# Substitutions in a minibinder against an Lcl C-terminal domain

The surface covered by this binder was a patch of strands, helices and loops, rich in aromatic side chains with polar and charged groups among them. It belonged to an Lcl C-terminal domain-containing protein from Campylobacterota.

Target sequence: MNKNQLTTRKSTALILGKSKSLLGVTKKLLEGKSSGLVNAKRDDISIIGDLMWEKESRMMNWYEATEYAKNLRLGGYDDWRLASKEELGDIVTLCGVELAVHDEDGWNDIWDKNQKNKAYQDCYKEKGFTSGFYWSSTDYANTINEALYVVFYYGYQGYDNKQFSYYVRCVRNGQ

Starting minibinder, 68 residues: MKEILEALIKAIEEIKNEYREAFEAALEAISEGGGSDEEVDEVIEDHFRPQVLLRKIYNELKKELKKQ

Co-folded model of the target and the binder:
Amino acid sequence: MNKNQLTTRKSTALILGKSKSLLGVTKKLLEGKSSGLVNAKRDDISIIGDLMWEKESRMMNWYEATEYAKNLRLGGYDDWRLASKEELGDIVTLCGVELAVHDEDGWNDIWDKNQKNKAYQDCYKEKGFTSGFYWSSTDYANTINEALYVVFYYGYQGYDNKQFSYYVRCVRNGQ
Amino acid sequence: MKEILEALIKAIEEIKNEYREAFEAALEAISEGGGSDEEVDEVIEDHFRPQVLLRKIYNELKKELKKQ
Repeated sequence: MNKNQLTTRKSTALILGKSKSLLGVTKKLLEGKSSGLVNAKRDDISIIGDLMWEKESRMMNWYEATEYAKNLRLGGYDDWRLASKEELGDIVTLCGVELAVHDEDGWNDIWDKNQKNKAYQDCYKEKGFTSGFYWSSTDYANTINEALYVVFYYGYQGYDNKQFSYYVRCVRNGQ
Repeated sequence: MKEILEALIKAIEEIKNEYREAFEAALEAISEGGGSDEEVDEVIEDHFRPQVLLRKIYNELKKELKKQ
């Protein structure tokens, strides 16, 4: 009993041990962290197509993201919002690949192809996106507790529970 | 069959939650630490496909349980 529990905790510690450098970085950030990114400067804004985007991405759950966007005053603007699934998907297609959409059993050759496409991988990163999961404002039609996301690593649109934390990069209509 | 399906669903749920927690913690630490694109890519590649497959399996088990 204790040996099995210890073995399980050693496996968890191994996973966490591989993240030891990340924990050290997190501690350093907490020691020196300030709230400097909130409504700091206009040069924290990127223009992509017809939209203004926050330059940085932040992780939070969908409900927190909605509230964050409502309160965001970056650049003096008060109309920040989450991007729609179409607006996130437009980054994928702007970067030259087909958006993979999961409605069936999820697998198609498109997301394997997108993952291996170096030009695509460079393109969205050059535009300031990480390879991670980005929340959209779009609710999943089948359940009120789920929303759509785009994960750029695979150029893939999926859905998940709104309580999970994903990247958020707010947008507004440009002039 | 019902008991077996319920046990499998619970096991899948626990595995999904464990992966989900580790994934979220790793991404959050990388994001806050200013980690490199390669570090984010690696975390995504290690965790995304298993989560999609686990959700797919979970949904199929739930459908089968309703038939019981």

All structures here were predicted, and every verdict on binding was computed from them rather than measured. Each step was compared with the baseline, the best design up to that point. Residues belong to the binder unless marked as the target's.

## Step 1: R20K, L27A and R55K

This change was predicted to be neutral for binding. On helix 1, K20 kept arginine's contact with target F164 and added a salt bridge to target D160, while the smaller A27 still reached target M59. On helix 2, K55 preserved the hydrogen bond to the backbone of target Y159. The baseline stayed.

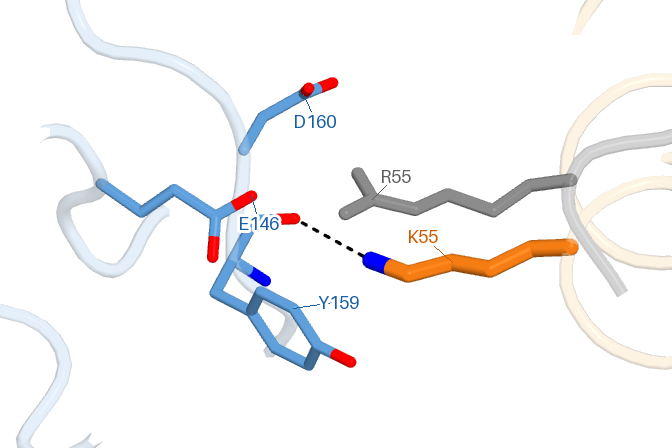
R55K near target E146, Y159 and D160, with the old side chain gray, the new one orange and target residues blue. Each close-up shows one of several predicted models, with close polar atoms joined by dashes; only those that persist from model to model count as bonds in the text.

## Step 2: D41E and R55P

The pair was flagged as a possible no-op for predicted affinity and was not kept. On helix 2, E41 retained aspartate's bonds to target K125 and S131. P55 lost arginine's backbone hydrogen bond and only grazed target Y159, but N59 gained a hydrogen bond to that tyrosine, perhaps compensating.

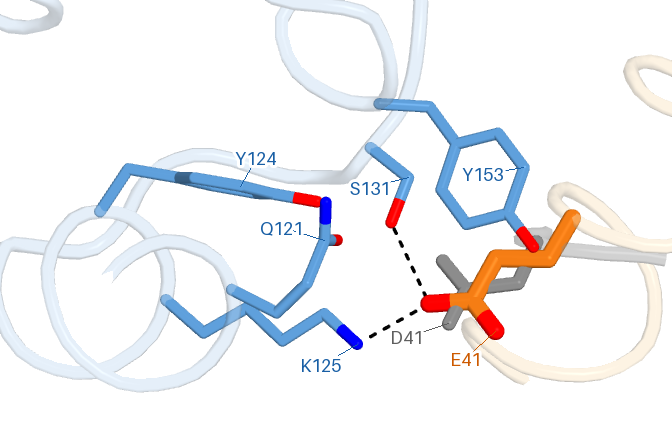
D41E beside target K125, S131 and Y153.

## Step 3: D37M and D41N

Against the baseline, this variant lost on predicted affinity. Both helix 2 aspartates had met target K125, D41 through a salt bridge. The variant could not be placed reliably, so the explanation is an inference: that lysine probably needs a negative charge nearby.

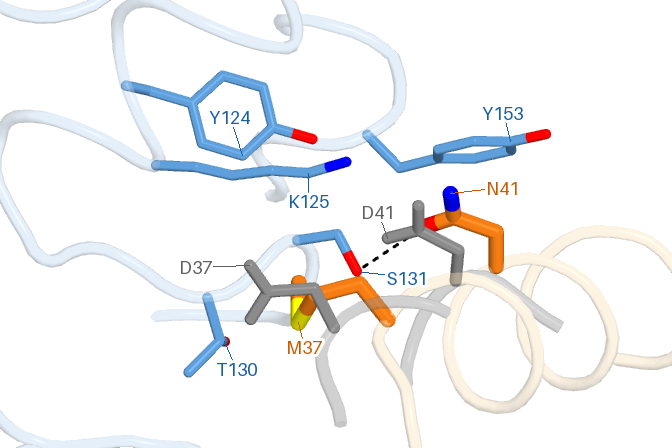
D41N and D37M near target K125, S131 and Y153.

## Step 4: R20W and F48D

With these substitutions, binding was expected to decrease. R20 had rested against target F164, and F48, on helix 2, had nestled among target W111, F133, V151, Y154 and Y156. No dependable arrangement emerged. Burying a charge in that hydrophobic pocket was probably costly, although the bulky W20 may have contributed.

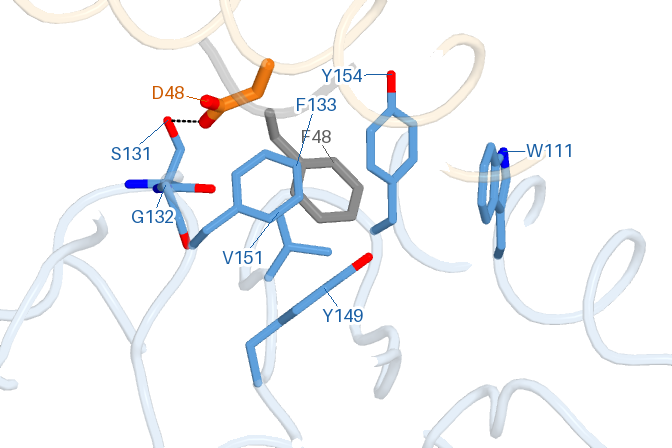
F48D among target W111, F133, V151 and Y154.

## Step 5: E24Q and I44L

With this pair in place, the modelled binder plausibly bound about as well as before. Q24, on helix 1, lost the hydrogen bond to target S165 but still lay against it. L44, on helix 2, kept isoleucine's contacts with target F133 and Y153, suggesting that either hydrophobic shape fitted. Neither was retained.

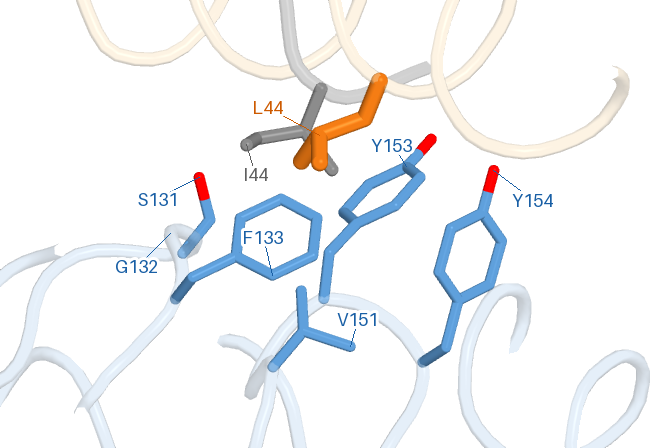
I44L near target S131, F133 and Y153.

## Step 6: E18L, E24R and K56L

The change was neutral for computed binding, leaving the baseline unchanged. Position 18 had no steady target contact before or after. R24 touched target F164 and S165 without glutamate's hydrogen bond, and position 56, on helix 2, exchanged target D105 for target G106 and W107.

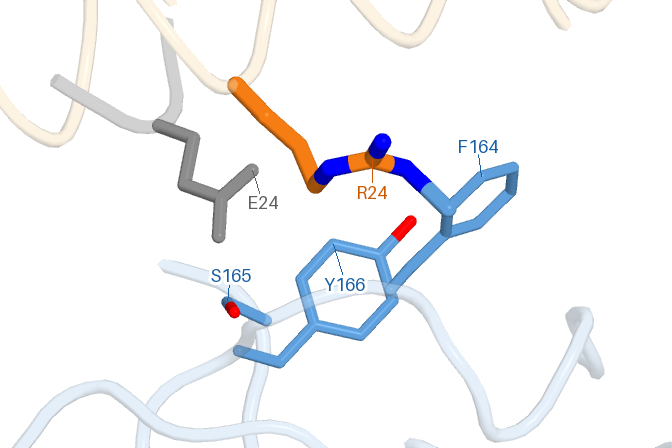
E24R beside target F164, S165 and Y166.

## Step 7: R20K

Alone, R20K registered as making little difference to predicted affinity and was set aside. Lysine again kept the contact with target F164 and added a salt bridge to target D160. Surface salt bridges often barely repay the cost of displacing water, which may have applied here.

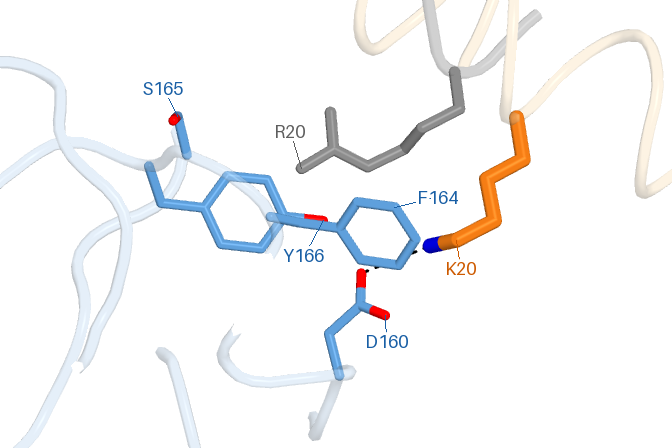
R20K near target D160 and F164.

## Step 8: D41E

Against the baseline, D41E won on predicted affinity and was carried forward. The longer side chain kept the salt bridge to target K125 and the hydrogen bond to target S131, and now also lay against that serine. E45 gained a hydrogen bond to target Y154, while E24 lost its bond to target S165. Extra reach with the same charge seemed useful; in step 2, R55P may have cancelled the benefit.

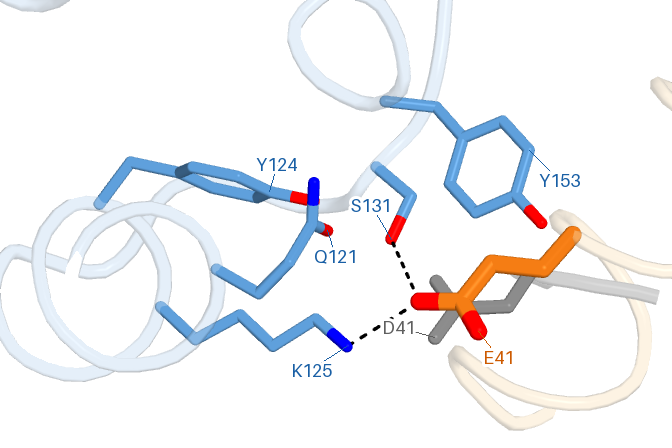
D41E with target K125, S131 and Y153.

## Step 9: I44G

With I44G, binding was expected to fall sharply. Isoleucine had pressed against target F133, Y153 and Y154, and the variant found no convincing placement. Glycine probably left a cavity, and its flexibility may also have loosened helix 2.

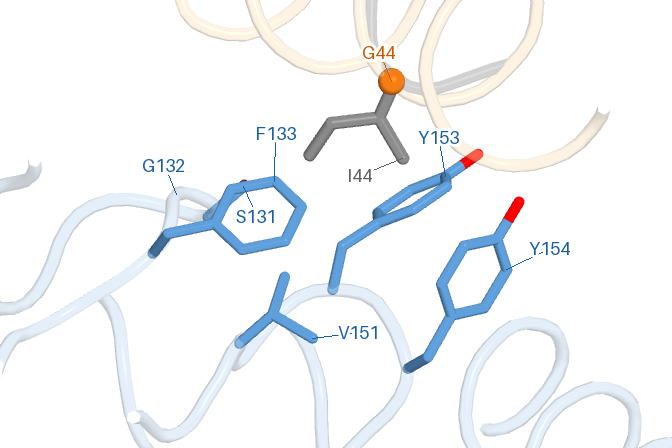
I44G laid onto the baseline pose, near target F133, Y153 and Y154.

## Step 10: R20A, F23Y and V40Y

With these in place, the modelled binder plausibly bound far better, and it became the baseline. R20 had by now formed a salt bridge with target D160; alanine instead sat against target F164. On helix 1, Y23 kept phenylalanine's contacts with target F133 and Y166. On helix 2, V40 had met target S131, whereas Y40 only brushed target Y167.

The binder shifted, bringing K16 to target D160 and H47 to target F133. These contacts do not readily explain so large a gain, and no single substitution can be credited.

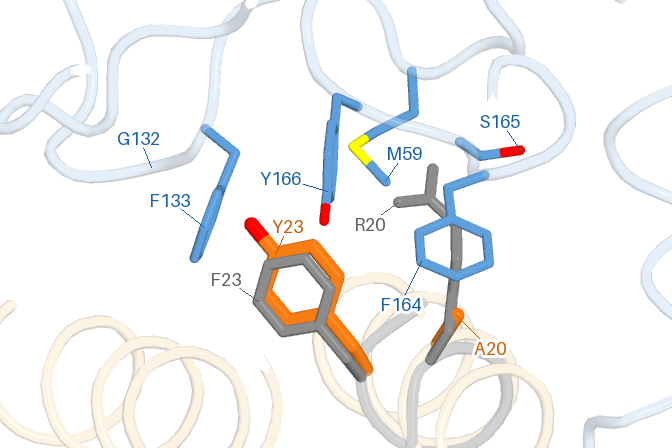
F23Y and R20A near target F133, F164 and Y166, with the old binder laid onto the new pose.

## Step 11: I44T and H47R

This helix 2 change helped predicted binding, and both substitutions were kept. Threonine, branched like isoleucine, stayed against target G132 and Y153 while adding a hydrogen bond to target S131. R47 preserved histidine's contacts with target F133 and Y166 and took over the salt bridge to target D160 from K16. Y23 also gained a hydrogen bond to the backbone of target F133. Adding polar bonds while preserving packing may explain the joint gain.

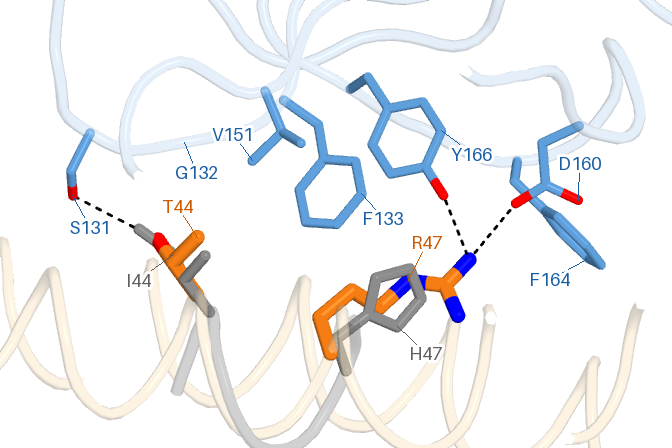
I44T and H47R with target S131, F133, D160 and Y166.

## Step 12: R55Q

R55Q was flagged for a possible large loss of predicted affinity. Arginine had hydrogen-bonded to target Y149, Y156 and the backbone of Y159. The variant's position was uncertain, but the shorter, neutral glutamine probably could not span those partners.

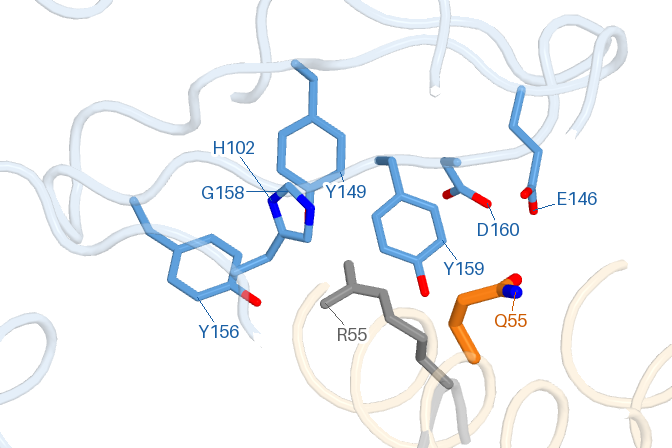
R55Q laid onto the baseline pose, near target Y149, Y156 and Y159.

## Step 13: R47G and F48W

Against the baseline, this variant lost heavily on predicted affinity and had no reliable fit. Glycine removed the side chain that had bonded to target D160 and Y166, while tryptophan may have overfilled phenylalanine's pocket around target W111 and V151. Either could have been responsible.

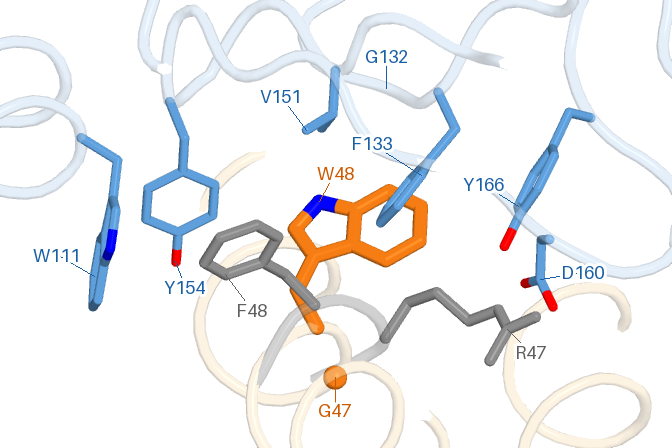
F48W and R47G laid onto the baseline pose, near target W111, V151, D160 and Y166.

## Step 14: Y23L and Q51M

Binding was expected to drop steeply with this pair. Y23 had fitted against target M59, F133 and Y166, and Q51, on helix 2, had hydrogen-bonded to target Y149, D160 and Y166. No trustworthy complex resulted. Neither replacement offers the original's hydrogen-bonding groups, a plausible cause.

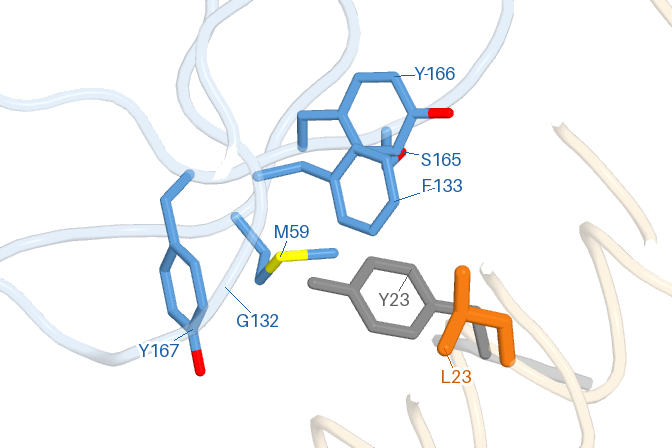
Y23L laid onto the baseline pose, near target M59, F133 and Y166.

## Step 15: I9L and R55Q

With both in place, the modelled binder plausibly bound far worse, and its placement was unresolved. I9, on helix 1, had made no steady target contact. Since R55Q alone had fared similarly, losing arginine's hydrogen bonds was the likelier explanation.

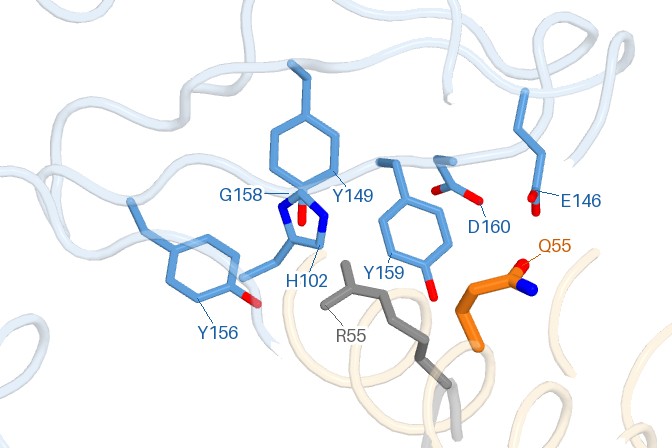
R55Q overlaid on the baseline pose, beside target Y149, Y156 and Y159.

## Step 16: K16S, E24K and S31E

This helix 1 change badly hurt predicted binding. S16, like lysine before it, only skimmed target D160 and F164. K24 stayed against target S165 and reached target M59, while position 31 gained a faint contact with target Y167. The binder shifted, and packing was lost between T44 and target G132 and Y153, and between R47 and target Y166. Altered charges at the rim may thus have disturbed the centre.

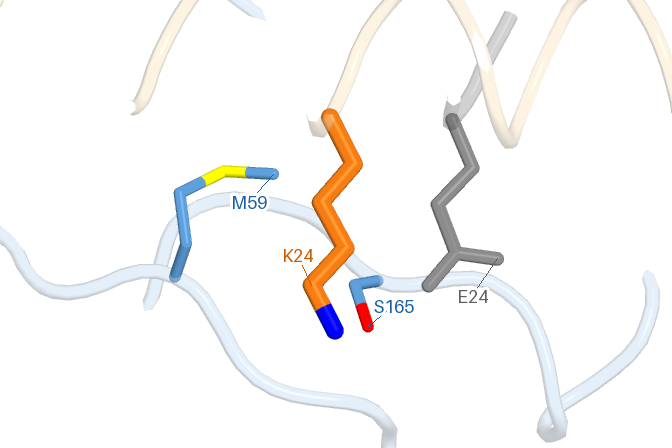
E24K beside target M59 and S165.

## The resulting design

The best design came from step 11 and carried R20A, F23Y, V40Y, D41E, I44T and H47R. It was predicted to bind far better than the start, with a confidently modelled interface.

Final sequence: MKEILEALIKAIEEIKNEYAEAYEAALEAISEGGGSDEEYEEVTEDRFRPQVLLRKIYNELKKELKKQ

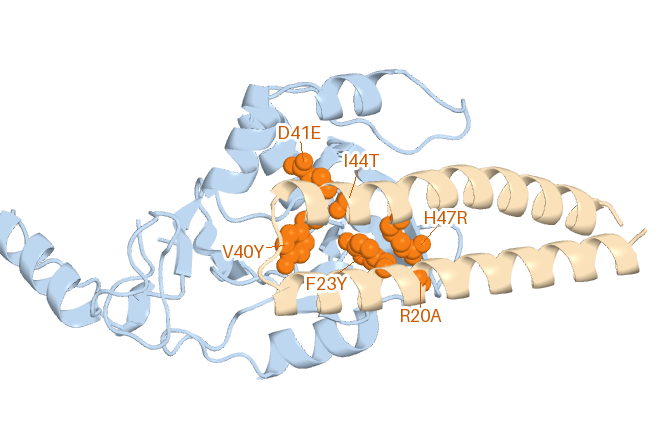
The final complex, with the target pale blue, the binder pale orange and substituted side chains as orange spheres.

## What this target wants from a binder

The predictions favored an interface carried mainly by helix 2: phenylalanine at 48 in the aromatic pocket, glutamate at 41 reaching target K125, and a side chain at 44 large enough to pack. T44 and R47 together combined packing with polar bonds, while Q51 and R55 hydrogen-bonded to the target's tyrosines. On helix 1, the favored design had a small residue at 20 and tyrosine at 23, introduced together with Y40.

The predictions argued against glycine at 44 and glutamine at 55. With less certainty about individual causes, they also disfavored neutralizing both 37 and 41, placing aspartate or tryptophan at 48, removing the side chain at 47, stripping the polar groups from 23 and 51, and rearranging the charges at 16, 24 and 31 together.